User: The target is a polyketide cyclase from Actinomycetes: MIEFPVVRAQSRVAPAFFHARWCDVATHPEWAPGMEYIRLDGPVRAGATGVMKTRDGVETPIRVSDLVPGAAFQDTVVLDGGELTVRHESHPDGTGSRLELHARIDGPRAAELYASMAGLDEVLAADLAGLIELVESEH

The starting minibinder is: GELLYEKGGYRIFRYGNVIVETEYPNPKIHFDALKELSGLDVPLSEKAFQFIFRLLEFLEAKGYKPKEVEELRKKFKKRYKKFLKKNS

All structures and outcomes here come from computation, not from measurement.

Classify the effect of the binder edit p.Glu23Asn on predicted affinity: enhancing, neutral, or detrimental?

Advisor: Neutral. On the binder's third strand, Asn23 loses the salt bridge to target Arg8 but keeps the backbone hydrogen bond to target Val6, suggesting that the charge is dispensable. The starting design stays.

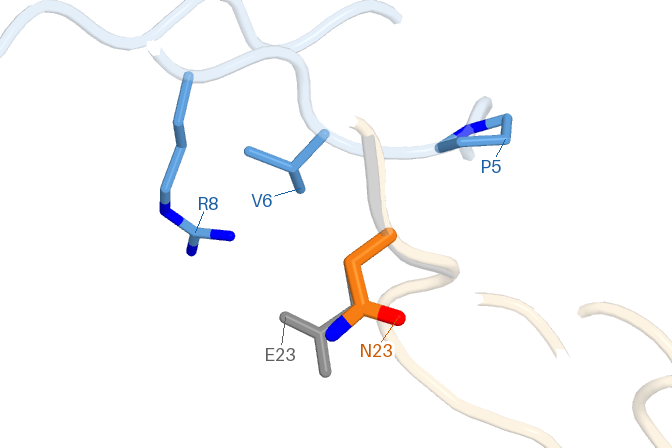
p.Glu23Asn near target Pro5, Val6 and Arg8, with the old side chain gray, the new one orange and target residues blue. Throughout, dashed lines are the polar contacts of just the one model drawn; the description keeps to bonds found in a majority of the models.

User: Should p.Glu23Asp/p.Ala33Leu be considered a gain-of-binding mutant?

Advisor: No, predicted binding is about the same, so neither edit is kept. The shorter Asp23 loses the salt bridge to target Arg8. In the binder's first helix, Leu33 reaches beyond target Ile2 to Ala111 and Tyr114. The effects may be small or may cancel.

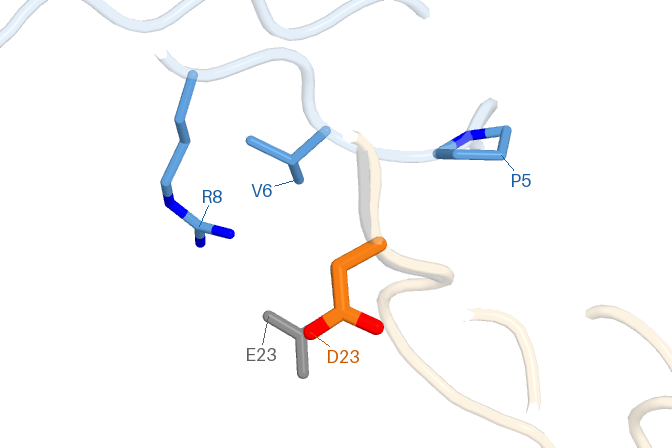
p.Glu23Asp near target Pro5, Val6 and Arg8.

User: Does p.His30Met/p.Glu36Arg weaken binding?

Advisor: No, it is predicted to strengthen it, and this becomes the best design so far. In the first helix, Met30 gives up histidine's hydrogen bond to target Tyr114 and only grazes the surface. Arg36 lies against target Ile2, whereas glutamate met Ala111, and binder Val20 gains target Ala129. These contacts do not clearly explain the gain or assign it to either edit.

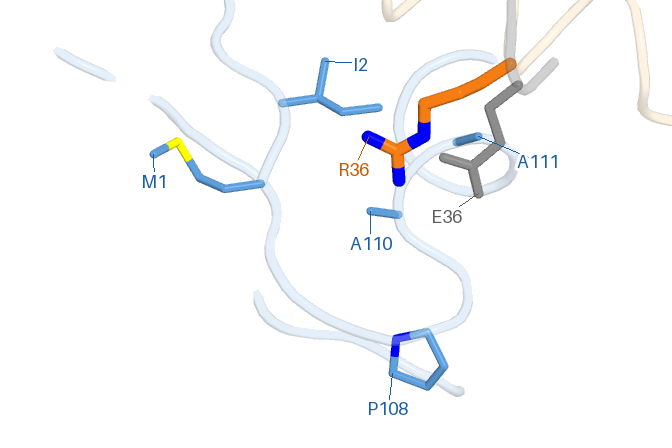
p.Glu36Arg near target Ile2, Pro108 and Ala111.

User: State how p.Glu23Asp/p.Pro25Lys alters the interaction with the target.

Advisor: The modelled interaction is diminished, and the edits are dropped. Asp23 keeps both of glutamate's bonds here. Loop residue 25 leaves target Glu3 for Val6 and a hydrogen bond to His102, while binder Thr22 and Arg36 lose target Val7 and Ile2, respectively. Lysine may unsettle the loop, but its effect is not isolated.

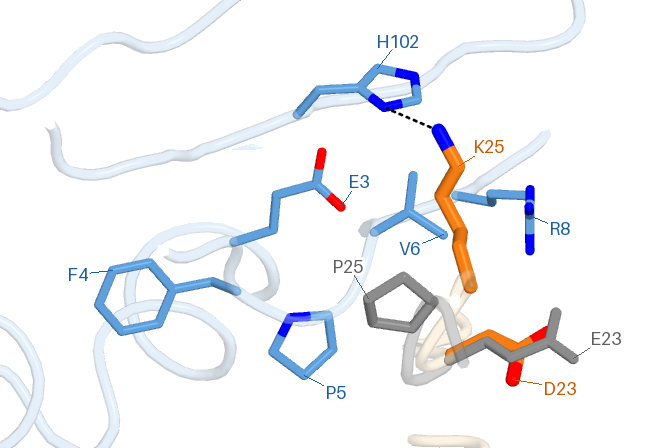
p.Glu23Asp/p.Pro25Lys near target Glu3, Val6, Arg8 and His102.

User: Is p.Ala33Phe harmful or helpful to the complex?

Advisor: Helpful, by a large predicted margin, making this the best design so far. Alanine touched only target Ile2, while phenylalanine also covers Ala111, Tyr114 and Ala115. The ring probably fills a hydrophobic space that a methyl group leaves open. Binder Arg36 shifts from target Ile2 to a hydrogen bond with the Pro108 backbone, and binder Arg54 loses a salt bridge to target Glu122.

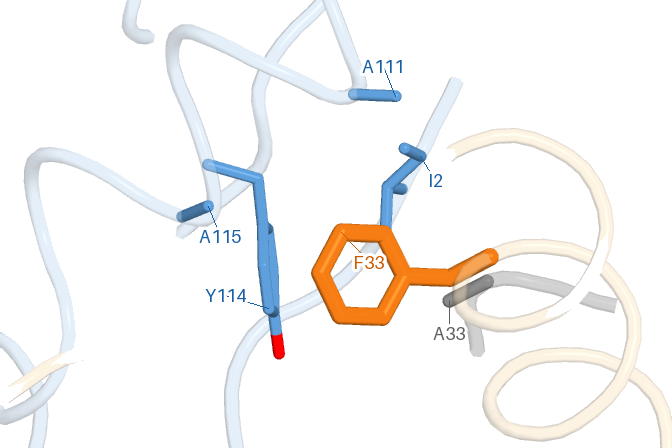
p.Ala33Phe near target Ile2, Ala111, Tyr114 and Ala115.

User: Is the effect of p.Arg11Asn/p.Tyr15Phe enhancing, neutral, or detrimental?

Advisor: Neutral in the prediction, so neither edit stays. On the second strand, Asn11 loses arginine's salt bridges to target Asp121 and Glu122. Phe15 still rests on target Ala125, Ala126 and Ala129. Neither those bridges nor the tyrosine hydroxyl seems essential.

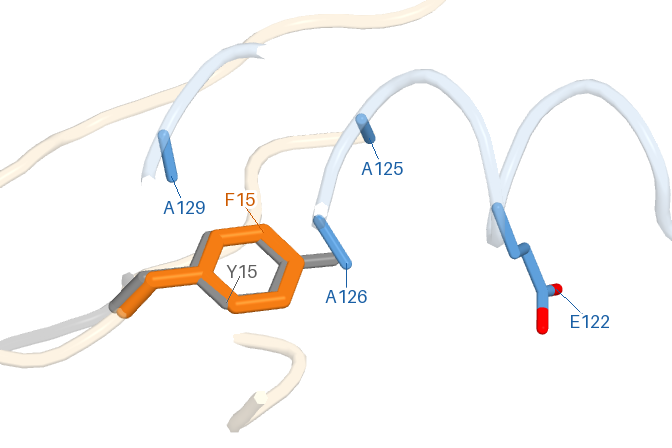
p.Tyr15Phe near target Ala125, Ala126 and Ala129.

User: Does p.Met30His/p.Phe51Met count as a gain-of-binding mutant?

Advisor: Yes, it gains predicted binding and becomes the best design so far. Where methionine made only glancing contact, the restored His30 hydrogen-bonds to the backbone of target Glu3. In the second helix, Met51 covers target Tyr114 and Ala118, as phenylalanine did. Binder Ile29 and Leu40 pick up target Met1 and Glu112, respectively. The new bond, a more flexible side chain at 51, or both could be responsible.

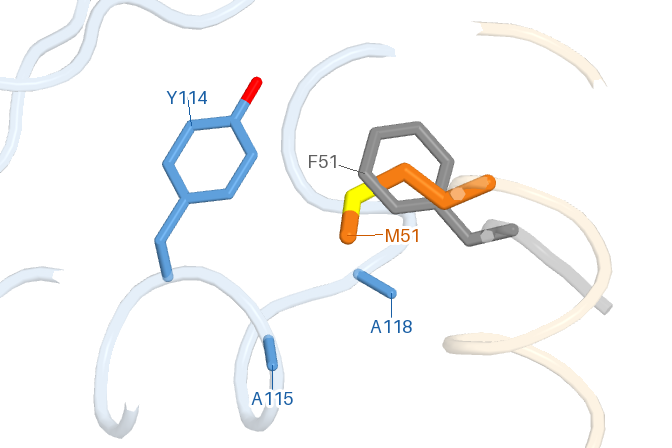
p.Phe51Met near target Tyr114, Ala115 and Ala118.

User: Does p.Thr22Leu/p.Phe33Tyr weaken binding?

Advisor: No, computed binding looks unaffected, and the edits are set aside. Leu22 meets target Val7 as threonine did. Tyr33 keeps the ring's contacts and adds hydrogen bonds to the backbone of target Ala111 and Ala115, while binder Leu37 loses Ala115. The bonds may merely repay the cost of taking a hydroxyl out of water.

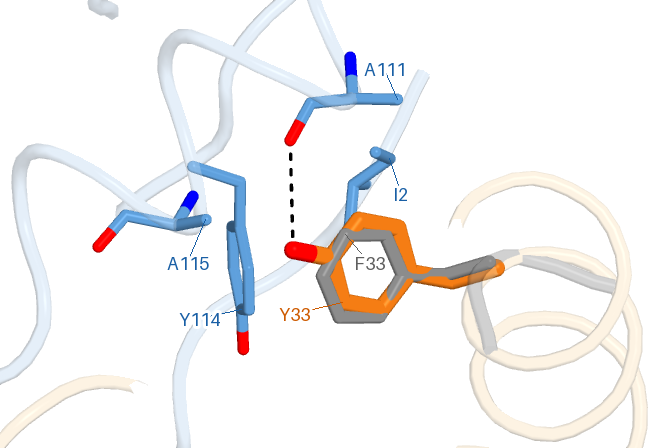
p.Phe33Tyr near target Ile2, Ala111, Tyr114 and Ala115.

User: How does p.Pro25Leu alter the interaction?

Advisor: It leaves the predicted interaction essentially unaltered. Leucine keeps contact with target Val6 and lets go of Glu3. Pro25 stays, although this binder loop apparently does not need its rigidity.

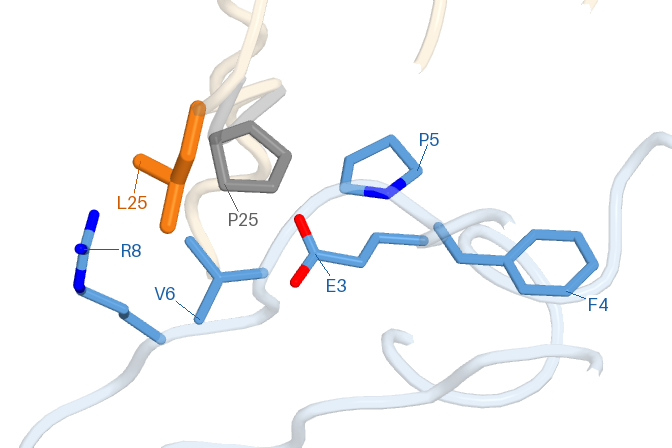
p.Pro25Leu near target Glu3, Pro5 and Val6.

User: Is p.Pro25Val/p.Leu37Ile harmful or helpful?

Advisor: Neither; it is predicted to be roughly neutral and is not kept. Val25 loses target Glu3 and only brushes Val6, while Ile37 in the first helix trades target Ala115 for Ala111. Both sites seem to accept some variation in nonpolar shape.

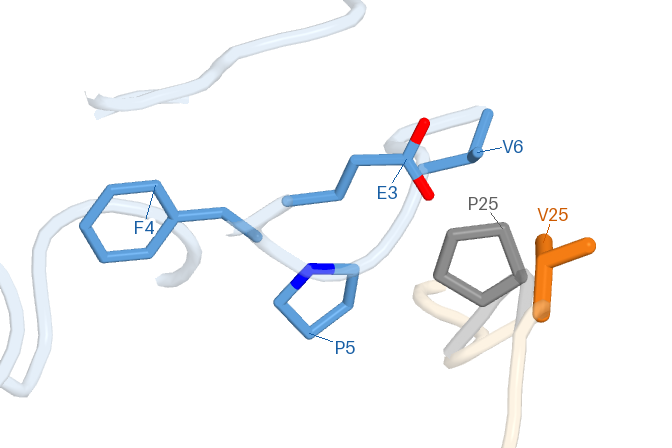
p.Pro25Val near target Glu3, Pro5 and Val6.

User: How would you classify the effect of p.Thr22Leu/p.Tyr24Phe on affinity?

Advisor: Neutral, as modelled, so the best design so far stands. The longer Leu22 reaches target Asp121 as well as Val7, without evident benefit. Phe24 sits against target Pro5 just as tyrosine did, suggesting that this loop contact needs no hydroxyl.

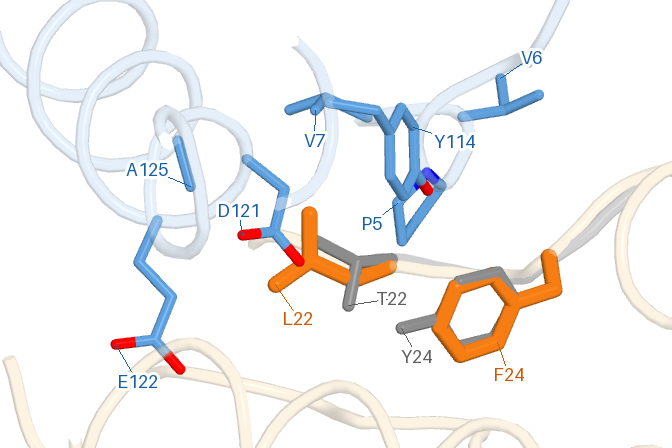
p.Thr22Leu/p.Tyr24Phe near target Pro5, Val7 and Asp121.

User: Should p.Phe13Ser/p.Tyr24Glu be considered a gain-of-binding mutant?

Advisor: No, it suffers a large loss of predicted binding and is discarded. Beforehand, binder Phe13 on the second strand skims target Glu122, and binder Tyr24 covers target Pro5. The mutant cannot be placed reliably, so its contacts are unknown. Losing these rings might remove packing against the target, destabilize the binder's fold, or both.

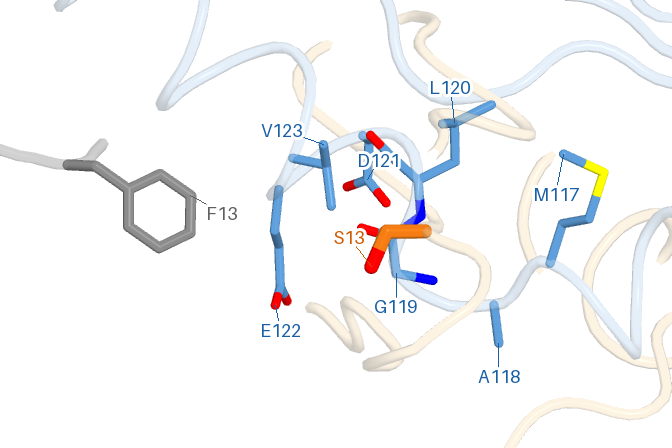
p.Phe13Ser, laid onto the earlier design's pose, near target Ala118, Asp121 and Glu122.

User: Does p.Val20Trp/p.Glu21Gln weaken binding?

Advisor: Yes, predicted binding falls sharply, and neither edit is kept. On the unedited third strand, Val20 fits against target Ala125 and Glu21 pairs its backbone with target Arg8. No trustworthy bound arrangement emerges for the mutant. Glutamine can make the same backbone bond, so crowding by tryptophan is the likelier cause, though that is an inference.

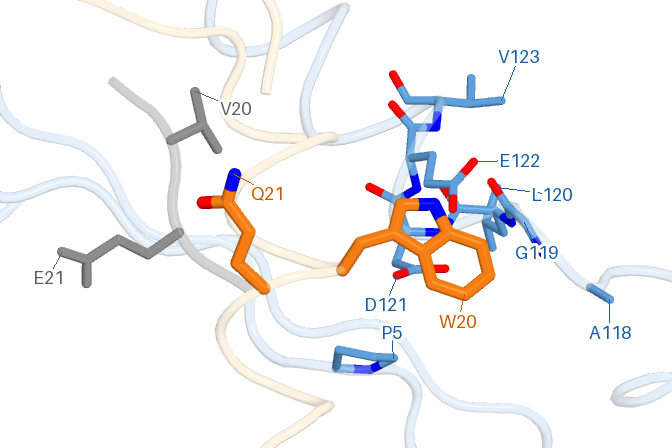
p.Val20Trp/p.Glu21Gln, laid onto the earlier design's pose, near target Pro5, Asp121 and Glu122.

User: How does p.Ile29Val/p.Phe33Tyr change the interaction?

Advisor: The computed interaction is about the same, so the edits are left out. The smaller Val29 retains only faint contact with target Met1 and Ile2. Tyr33 again bonds to the backbone of target Ala111 and Ala115, and binder Leu37 again loses Ala115. Extra hydrogen bonds need not improve a design.

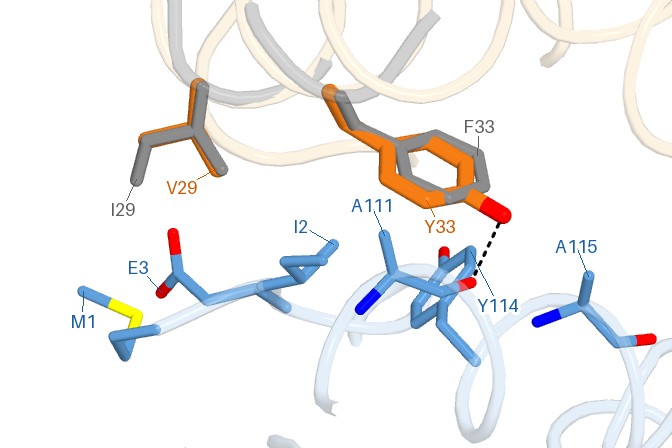
p.Ile29Val/p.Phe33Tyr near target Met1, Ile2, Ala111 and Ala115.

User: Does p.Phe33Trp harm or help the complex?

Advisor: It is predicted to harm it, so Phe33 stays. Tryptophan keeps target Ile2, Ala111 and Tyr114, adding Ala115 and a hydrogen bond to the Ala111 backbone. However, binder Pro25 loses target Val6, and binder Leu37 loses target Ala115. The latter loss also occurs in the neutral tyrosine mutants, so it is unlikely to be the whole cause. The double ring may be too bulky for the binder to seat well.

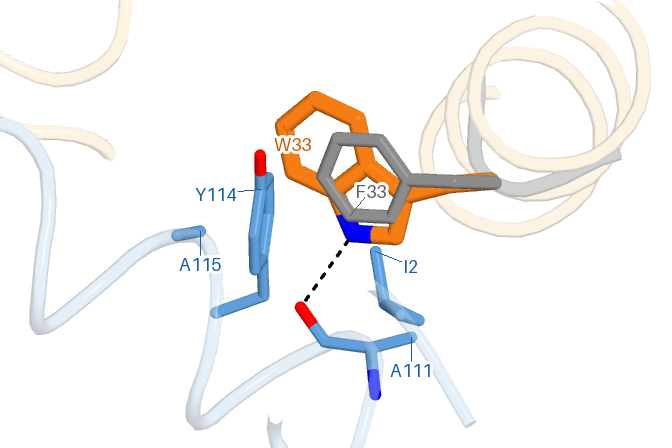
p.Phe33Trp near target Ile2, Ala111, Tyr114 and Ala115.

User: Classify p.Tyr15Phe/p.Glu21Leu: enhancing, neutral, or detrimental?

Advisor: Neutral for predicted affinity, and not carried forward. Phe15 still covers target Ala125, Ala126 and Ala129. Leu21 preserves the hydrogen bond to target Arg8, which joins the backbones and so needs no acidic side chain.

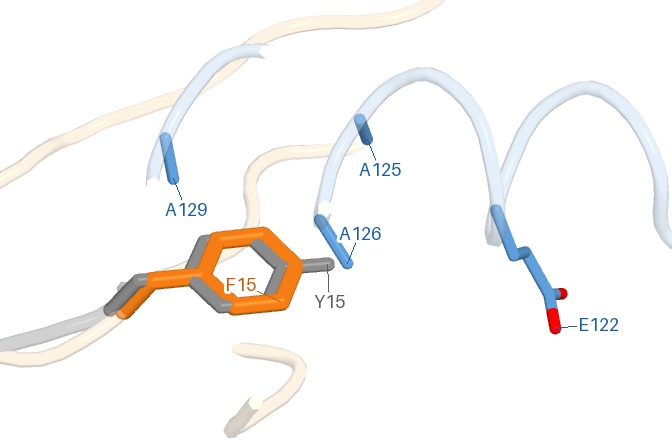
p.Tyr15Phe near target Ala125, Ala126 and Ala129.

User: Is p.Glu23Ile a gain-of-binding mutant?

Advisor: No, binding is expected to be similar, and Glu23 stays. Isoleucine keeps the backbone bond to target Val6 and leans on Arg8 in place of the salt bridge. Binder Glu21 now bridges to that arginine, perhaps compensating, while binder Thr22 loses target Val7.

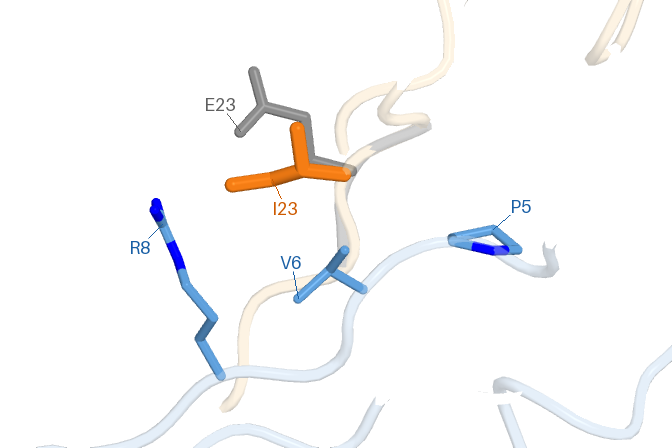
p.Glu23Ile near target Pro5, Val6 and Arg8.

User: Does p.Tyr15Met/p.Thr22Val weaken binding?

Advisor: No, modelled binding looks unaffected, and neither edit is adopted. Met15 covers target Ala125, Ala126 and Ala129 as tyrosine did, so this patch appears not to require a ring. Val22 exchanges target Val7 for Pro5 and Asp121.

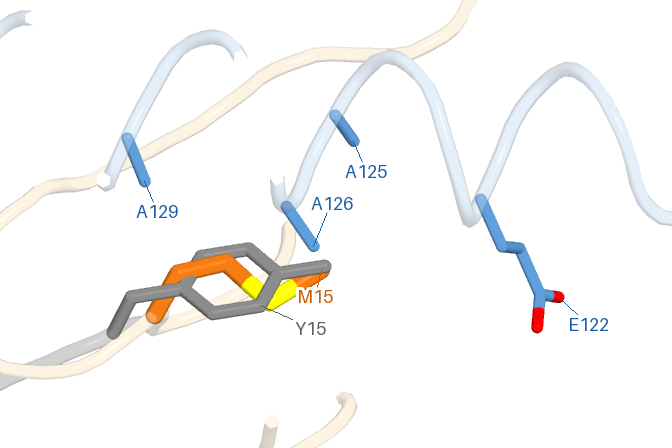
p.Tyr15Met near target Ala125, Ala126 and Ala129.

User: Which design is best overall?

Advisor: The one carrying p.Ala33Phe/p.Glu36Arg/p.Phe51Met, which is predicted to bind far better than the start: GELLYEKGGYRIFRYGNVIVETEYPNPKIHFDFLKRLSGLDVPLSEKAFQMIFRLLEFLEAKGYKPKEVEELRKKFKKRYKKFLKKNS

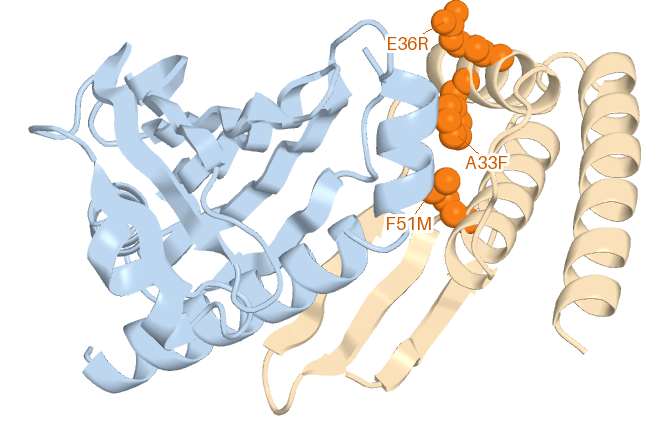
The whole complex, with the target pale blue, the binder pale orange and side chains that differ from the start as orange spheres.

User: What does this target want from a binder?

Advisor: Most clearly, the predictions favor a single aromatic ring at binder position 33, against target Ile2, Ala111 and Tyr114. Phenylalanine suffices, and mutants with tyrosine do about as well. Around it they favor His30 bonded to the backbone of target Glu3, Arg36 against target Ala111, and Met51 over target Tyr114 and Ala118, though none of these is tested alone.

The favored models also pair the backbone of binder positions 21 and 23 with target Arg8 and Val6, with latitude in those side chains. They place a sizable, mostly nonpolar residue at 15 over the target's alanine patch, valines at 18 and 20 along that same target helix, and a ring at 24 on target Pro5. Individual salt bridges seem to matter less.

The predictions argue against tryptophan at 33. From paired edits only, they also caution against lysine at 25, great bulk at 20, and replacing the rings at both 13 and 24 with polar side chains.